Student: The target is bacterial large ribosomal subunit protein uL23: MKDPRQVLRTLLISEKSLASRAKNNDYVFEVDRNANKIDIKNAIEKLYNVKVEKVMTMNNPGKQRRMGRYRPGYTPEWKKAIVKLAKDQKIQEFENL

The starting design is this minibinder: HSEEEERLLRRRYRRLARDVLRRLGIKAGEPRVYKKGDTYYIEFDGRYMRVKDRGDYIVLYFYAKRLIEIIVDLIDNTIRVRLQ

The predicted pose of the binder on its target:
């Protein structure tokens, strides 16, 4: 099993992700590009002691880092994971910051 | 920074702190911003965050039971959180 701390990078919090958490009991993560769904499920279950129902992954394109016309550089592509927890489970570490 | 610029920065960091605490669901009293040396800090309810301003984004180091990095992207208004 890959090191969970190298698989999971950050939790993404936005208006969209918070609405999805409330509606679908899911959390959105930035993850290692080389991690598959099994790696991600195992990492979350090990780190946070929860049961994962479903993992979806997608590659997000890089972003321009400046508003307006100029683009000094790109951030790299990154892998996003949407992780749905089993019923009535929460990741307490992120609910009680 | 001049005194006016410091006052504006403190006001901006205070607004940032309120928004971040709300979005993370952290119930807290009014945050207070102070400067110690060349570094800004945000204090609330006996807890604190250290501010690292990178222009396009701000990193808040929240010293809780564990160190929490809160990365506030000022361009797309997302927050990323990493537990240390």
């Amino acid at each position: 099993m890959k090191d969970p701390r190298q698989v999971l990078r950050t939790l993404l919090i936005s208006e969209k992700s918070l609405a999805s958490r409330a509606k679908n009991n899911d959390y959105v993560f930035e993850v290692d590009r080389n991690a598959n769904k099994i790696d991600i499920k195992n990492a979350i279950e090990k780190l946070y002691n929860v049961k994962v129902e479903k993992v979806m992954t997608m590659n997000n394109p890089g972003k321009q880092r400046r508003m307006g016309r100029y683009r000094p550089g790109y951030t790299p592509e990154w892998k996003k994971a949407i992780v749905k927890l089993a019923k009535d489970q929460k990741i307490q570490e992120f609910e009680n910051l | 920074h001049s005194e006016e610029e410091e006052r504006l920065l403190r006001r901006r960091y205070r607004r940032l702190a309120r928004d971040v605490l709300r979005r993370l669901g952290i119930k807290a009293g009014e945050p207070r911003v102070y400067k110690k040396g060349d570094t800004y800090y945000i204090e609330f309810d006996g807890r604190y965050m250290r501010v690292k301003d990178r222009g396009d984004y701000i990193v808040l180091y929240f010293y809780a039971k564990r160190l929490i990095e809160i990365i506030v992207d000022l361009i797309d208004n997302t927050i990323r959180v990493r537990l240390q």

How does it sit?

Tutor: Its last strand pairs with a target strand, binder I79 and V81 making backbone hydrogen bonds to target I13 and L11. Binder R80 lies over target T10 and L12 and forms a salt bridge with E30, while binder L83 meets target E93 and F94. Binder L24, I26 and I68 surround the target's final residue, L97. Binder D73 and D76 pair with target R65 and K63. All structures and outcomes here come from computational prediction, with no experimental confirmation.

Student: Each round mutates the parent sequence, the best so far. Binder I75, in a loop, touches target R65 and M67; N77 has no steady contact; I79 pairs with target I13. Does I75→K + N77→Y + I79→A weaken binding?

Tutor: Yes, it is predicted to. K75 keeps only target M67, Y77 finds no partner, and A79 retains the backbone bond. Binder R23 gains target I13 and L18. Lysine beside target R65 may be unfavorable, but no mutation is isolated.

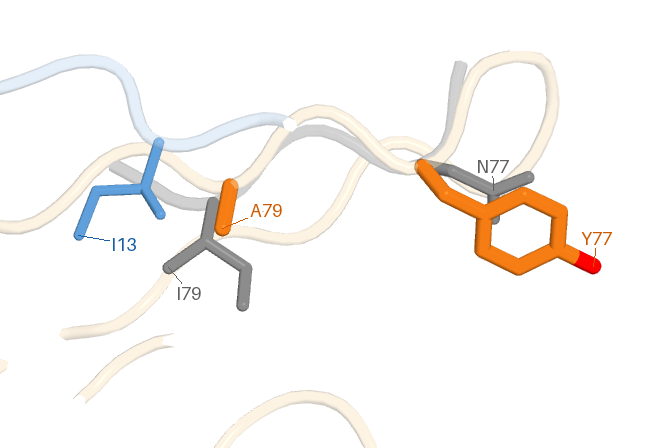
I79→A and N77→Y near target I13, with old side chains gray, new ones orange and target residues blue. Only one of the repeated predictions is pictured each time, with dashes for its possible hydrogen bonds; the text follows the consensus of the predictions, so the two can differ.

Student: Binder T78, on the pairing strand, grazes target I13. Verdict on T78→I?

Tutor: Beneficial, by prediction, so it enters the parent sequence. I78 rests against target L12, and binder D76 sits closer against target K63. Isoleucine probably keeps threonine's strand-friendly branching while offering more nonpolar surface.

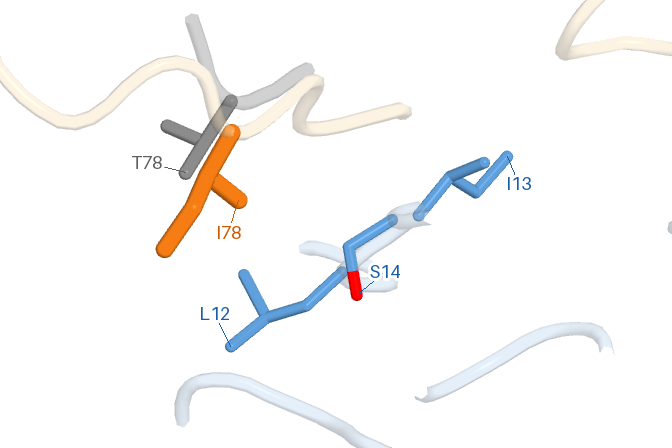
T78→I with target L12, I13 and S14.

Student: Binder L67, in the neighboring strand, has no steady target contact. How would you describe the impact of L67→P on binding?

Tutor: Negative, the model suggests. P67 makes no contact either, and binder V81 loses side-chain contact with target I13. Proline lacks a backbone NH and may distort the supporting sheet.

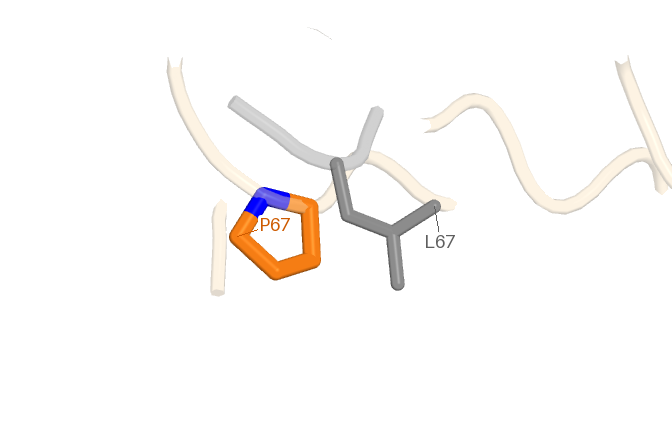
L67→P, with no target residue close enough to draw.

Student: Binder K65, in a loop, also lacks a steady partner. Briefly: K65→L and binding?

Tutor: Impairs it, as computed. L65 gains nothing, and binder V81 again slips off target I13. The contacts don't explain why.

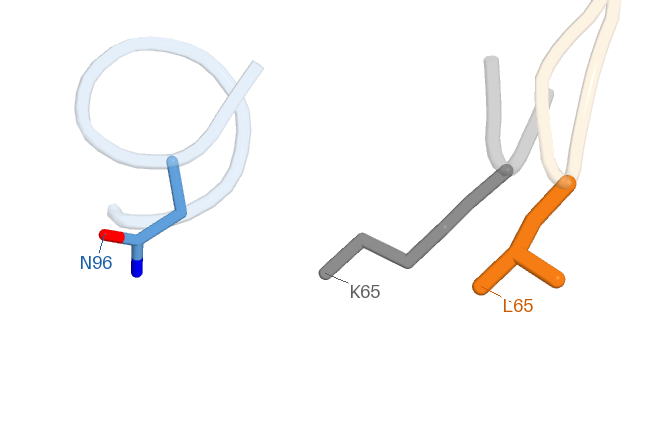
K65→L with target N96.

Student: In the binder's loops, D56 brushes target R65, K65 is free, and D76 forms a salt bridge with target K63. Does D56→E + K65→Q + D76→W weaken binding?

Tutor: Yes, in the prediction. E56 only skims target R66 and R71, and Q65 stays free. W76 touches target K63 but cannot pair with its charge, a plausible cost, though the other mutations may contribute.

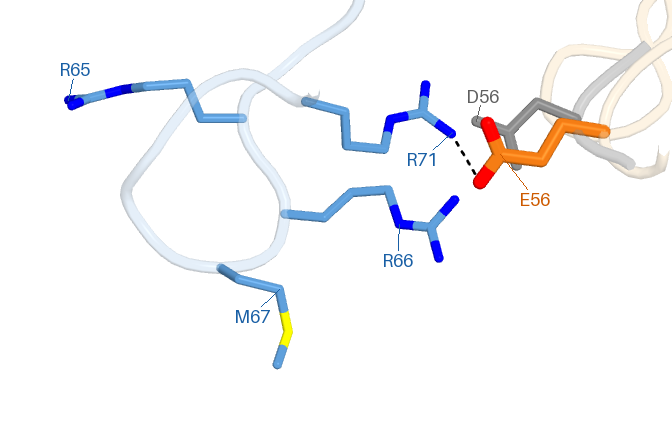
D56→E with target R65, R66, M67 and R71.

Student: Binder I79 holds target I13 through its backbone. Verdict on I79→L?

Tutor: Predicted to be beneficial, and it is carried forward. L79 keeps the hydrogen bond and adds side-chain contact with target I13. Leucine branches farther from the backbone, which probably helps it reach that nonpolar neighbor.

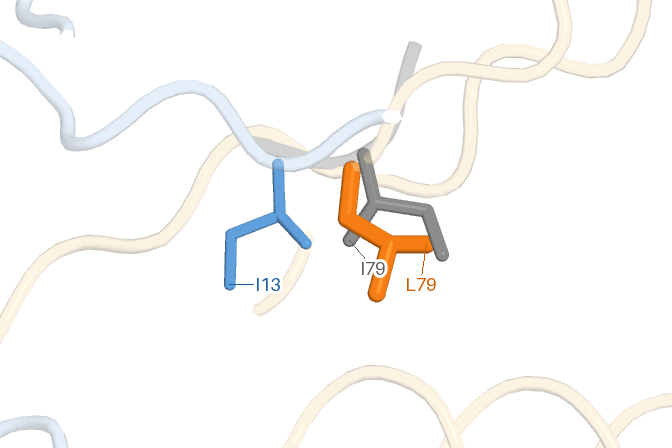
I79→L with target I13.

Student: Binder L24, on the helix, leans against target L97. How would you describe the impact of L24→K on binding?

Tutor: Strongly negative, most likely: the model can no longer place the binder reliably. There are no trustworthy new contacts to read, but burying a charge in that nonpolar cluster should be costly.

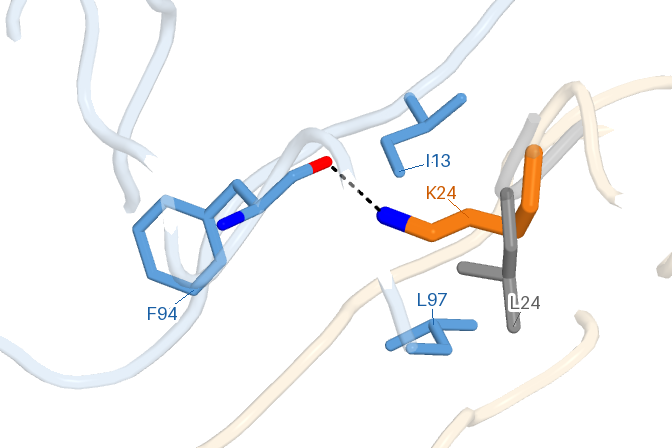
L24→K with target I13, F94 and L97.

Student: Binder R66, in a loop, sits near the like charge of target R5. Briefly: R66→K and binding?

Tutor: No clear effect is predicted, so the parent sequence stays. K66 has no steady partner. Binder L83 gains target T10 and a backbone bond to R9, while binder I26 loses target L97, and binder L79 and V81 lose side-chain contact with target I13. These shifts may offset each other.

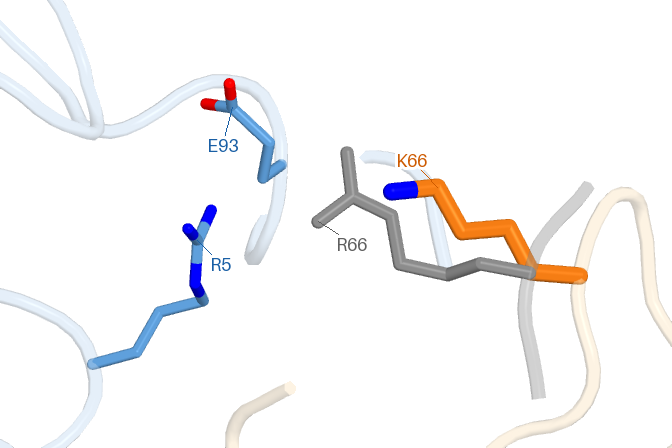
R66→K with target R5 and E93.

Student: Does R66→Q, which removes that charge near target R5, weaken binding?

Tutor: No, modelled binding looks unaffected, and R66 remains. Q66 makes no steady contact. Since neutralizing the position brings no gain, the repulsion is probably minor.

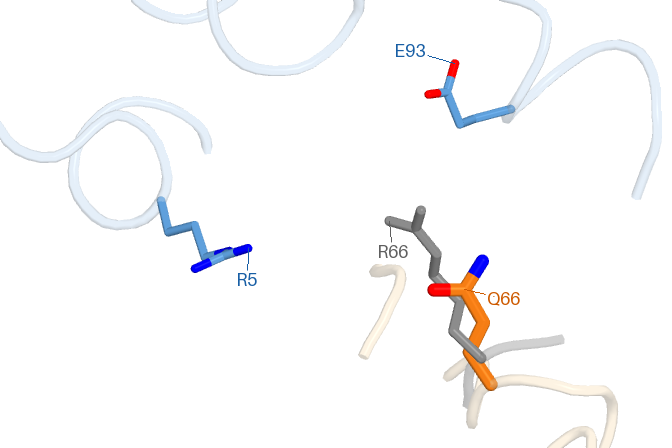
R66→Q with target R5 and E93.

Student: Binder I26, in the loop after the helix, touches target L97. Verdict on I26→T?

Tutor: Neutral in the prediction, and it isn't kept. T26 hydrogen-bonds to the backbone of target L97, perhaps compensating for the lost nonpolar contact.

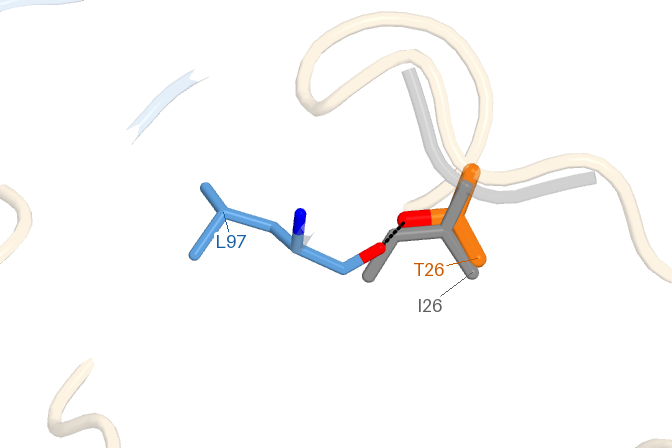
I26→T with target L97.

Student: Binder Y57, on a strand, just brushes target P72. How would you describe the impact of Y57→S on binding?

Tutor: Negligible, by the model's estimate, so Y57 stays. S57 has no steady contact, suggesting the ring contributes little to the interface.

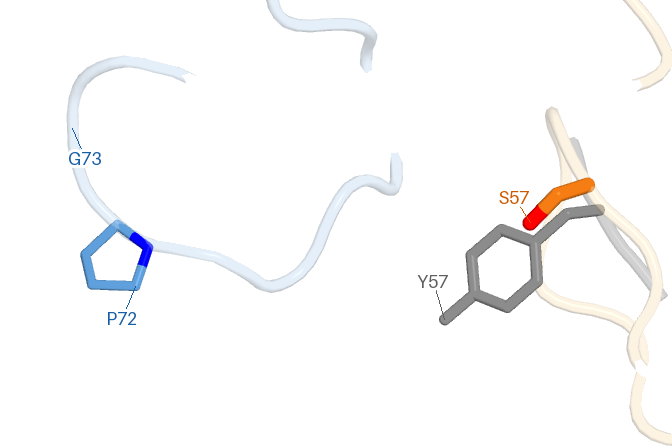
Y57→S with target P72 and G73.

Student: Binder L24 touches target L97, D56 has no steady partner in this parent sequence, and V81 bonds to target L11 while touching I13. Briefly: L24→F + D56→Q + V81→G and binding?

Tutor: Severely impairs it, by prediction, leaving no dependable bound arrangement. Phenylalanine might crowd the cluster, and glycine might loosen the pairing strand, but their effects can't be separated.

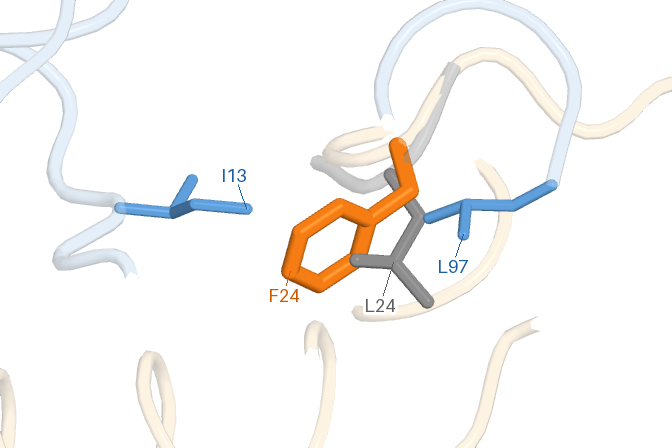
L24→F, laid onto the earlier design's pose, with target I13 and L97.

Student: Binder L83, ending the pairing strand, nestles against target E93 and F94. Does L83→A weaken binding?

Tutor: Yes, the predicted loss is large. A83 holds no steady contact, and binder V81 loses target I13. A methyl group seems too short to anchor this end of the strand.

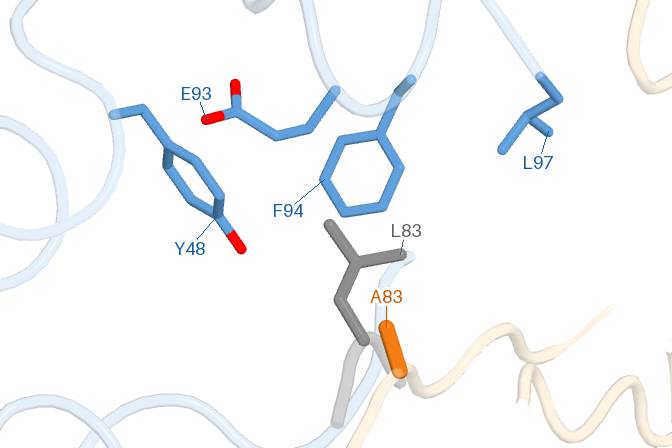
L83→A with target Y48, E93, F94 and L97.

Student: In the current parent sequence, binder I78 only grazes target I13 and S14. Verdict on I78→S?

Tutor: Detrimental, as modelled. S78 just skims target K63, although binder R82 gains a hydrogen bond to the backbone of target R9. Isoleucine outdoes both threonine and serine, so nonpolar bulk or strand stability may matter more than any particular contact.

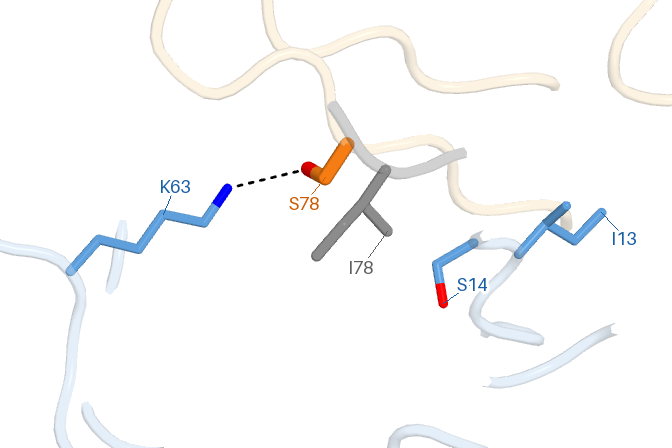
I78→S with target I13, S14 and K63.

Student: On adjacent binder strands, F62 grazes target L97 and I68 rests against it; A64, in the loop between, has no steady contact. How would you describe the impact of F62→Y + A64→S + I68→V on binding?

Tutor: Positive, the prediction says, and all three join the parent sequence. Y62 now lies firmly against target L97, V68 keeps its contact, and S64 stays free. The smaller valine may make room for the ring, but no single mutation can take the credit.

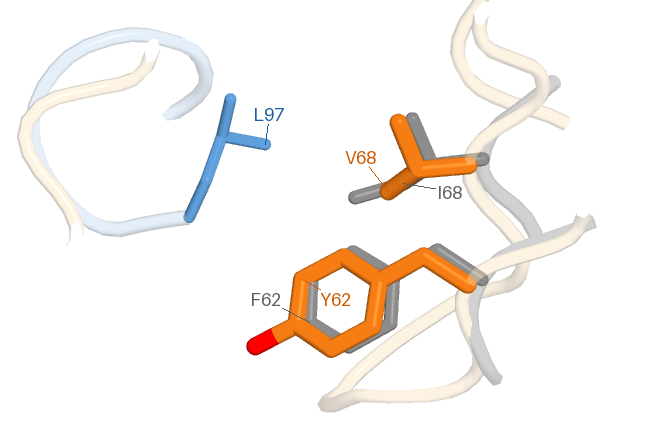
I68→V and F62→Y with target L97.

Student: Binder Y57 now has no steady partner, V81 engages target L11 and I13, and L83 meets target E93 and F94. Briefly: Y57→R + V81→L + L83→F and binding?

Tutor: It is predicted to impair it. R57 stays free. L81 keeps its backbone bond and touches target L11, I13 and L97, while F83 touches F94 and L97. Binder L24 and I78 gain target I13 and L12, respectively, but binder V68 loses target L97 and binder R22 loses a salt bridge to target E15. The added bulk may displace useful contacts, though no mutation is tested alone.

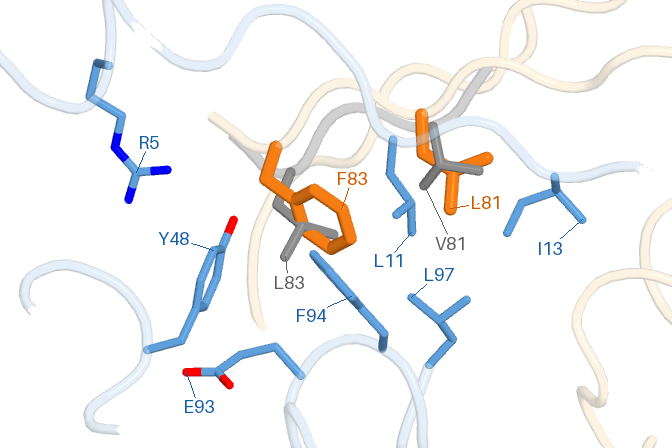
V81→L and L83→F with target residues including L11, I13, F94 and L97.

Student: Binder V68 sits against target L97. Does V68→S weaken binding?

Tutor: Yes, computed binding drops. S68 loses that contact, and binder R80 loses target T10 and the E30 salt bridge. Binder L83 trades target E93 for T10 and F29. A small polar residue probably leaves a gap that lets the interface shift.

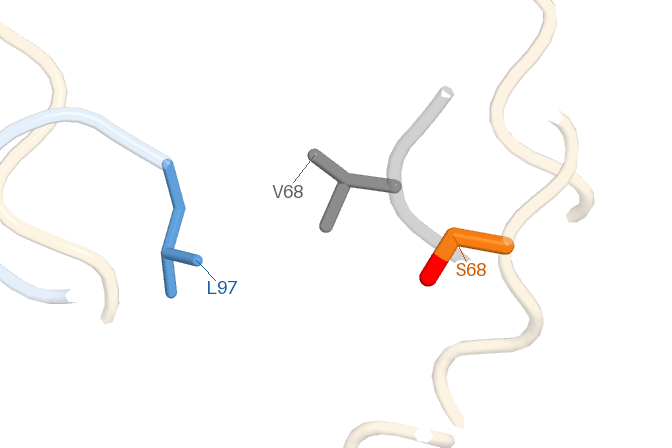
V68→S with target L97.

Student: Binder L79 meets target I13 with both backbone and side chain. Verdict on L79→A?

Tutor: Detrimental, in the model. A79 keeps only the backbone bond, and binder Y62 loses target L97, though binder I78 regains target L12. With leucine ahead of both isoleucine and alanine, reaching target I13 appears to matter.

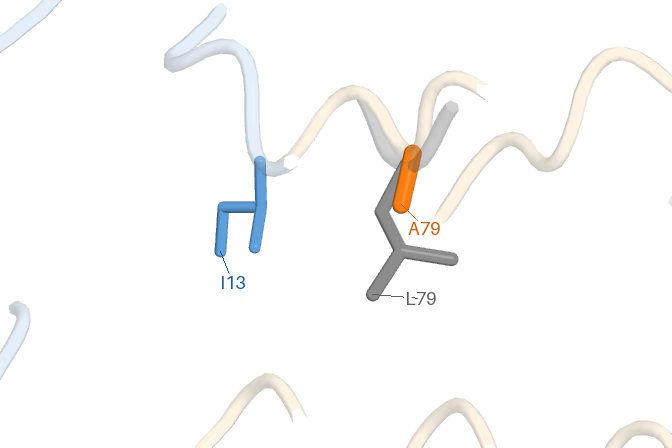
L79→A with target I13.

Student: Back to binder L83, against target E93 and F94. How would you describe the impact of L83→Q on binding?

Tutor: Negative, as predicted, though milder than alanine. Q83 touches target E93, F94 and L97 and hydrogen-bonds to the E93 backbone. Its length probably fills some of the space, but a polar amide suits these nonpolar surfaces less than leucine does.

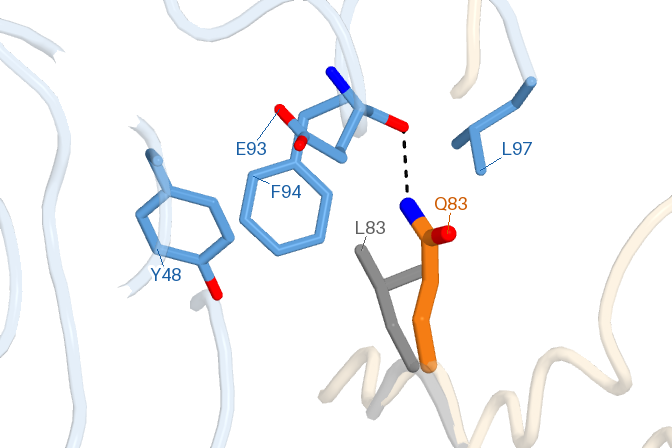
L83→Q with target Y48, E93, F94 and L97.

Student: Which design comes out best?

Tutor: The one carrying T78→I + I79→L + F62→Y + A64→S + I68→V: HSEEEERLLRRRYRRLARDVLRRLGIKAGEPRVYKKGDTYYIEFDGRYMRVKDRGDYIVLYYYSKRLVEIIVDLIDNILRVRLQ

Its predicted binding is far better than the starting design's, and its interface is modelled with confidence.

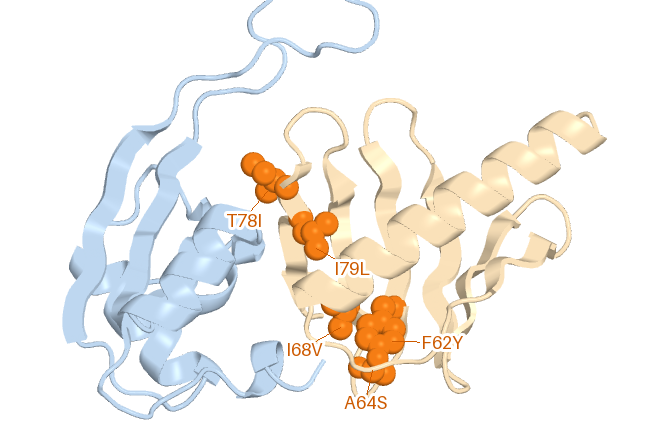
The final complex, target pale blue and binder pale orange, with side chains that differ from the start as orange spheres.

Student: So what does this target want from a binder?

Tutor: The predictions favor a strand that pairs with target L11 and I13 through binder positions 81 and 79, with nonpolar side chains along it: isoleucine at 78, leucine at 79 reaching target I13, valine at 81, and leucine at 83 against target F94.

They also favor a snug, largely nonpolar cradle for target L97, built from binder L24, Y62 and V68, with isoleucine or threonine at 26. Salt bridges flank it in the best design, from binder R80 to target E30, D76 to target K63, and R22 and R23 to target E15, though none is tested alone. Binder positions 57 and 66 look tolerant.

The predictions argue against a positive charge at binder position 24, proline in the supporting strand, leucine at 65, serine at 68 or 78, and alanine at 79 or 83. Extra contacts are no guarantee either: glutamine at 83 touches more of the target than leucine, yet is predicted to bind less well.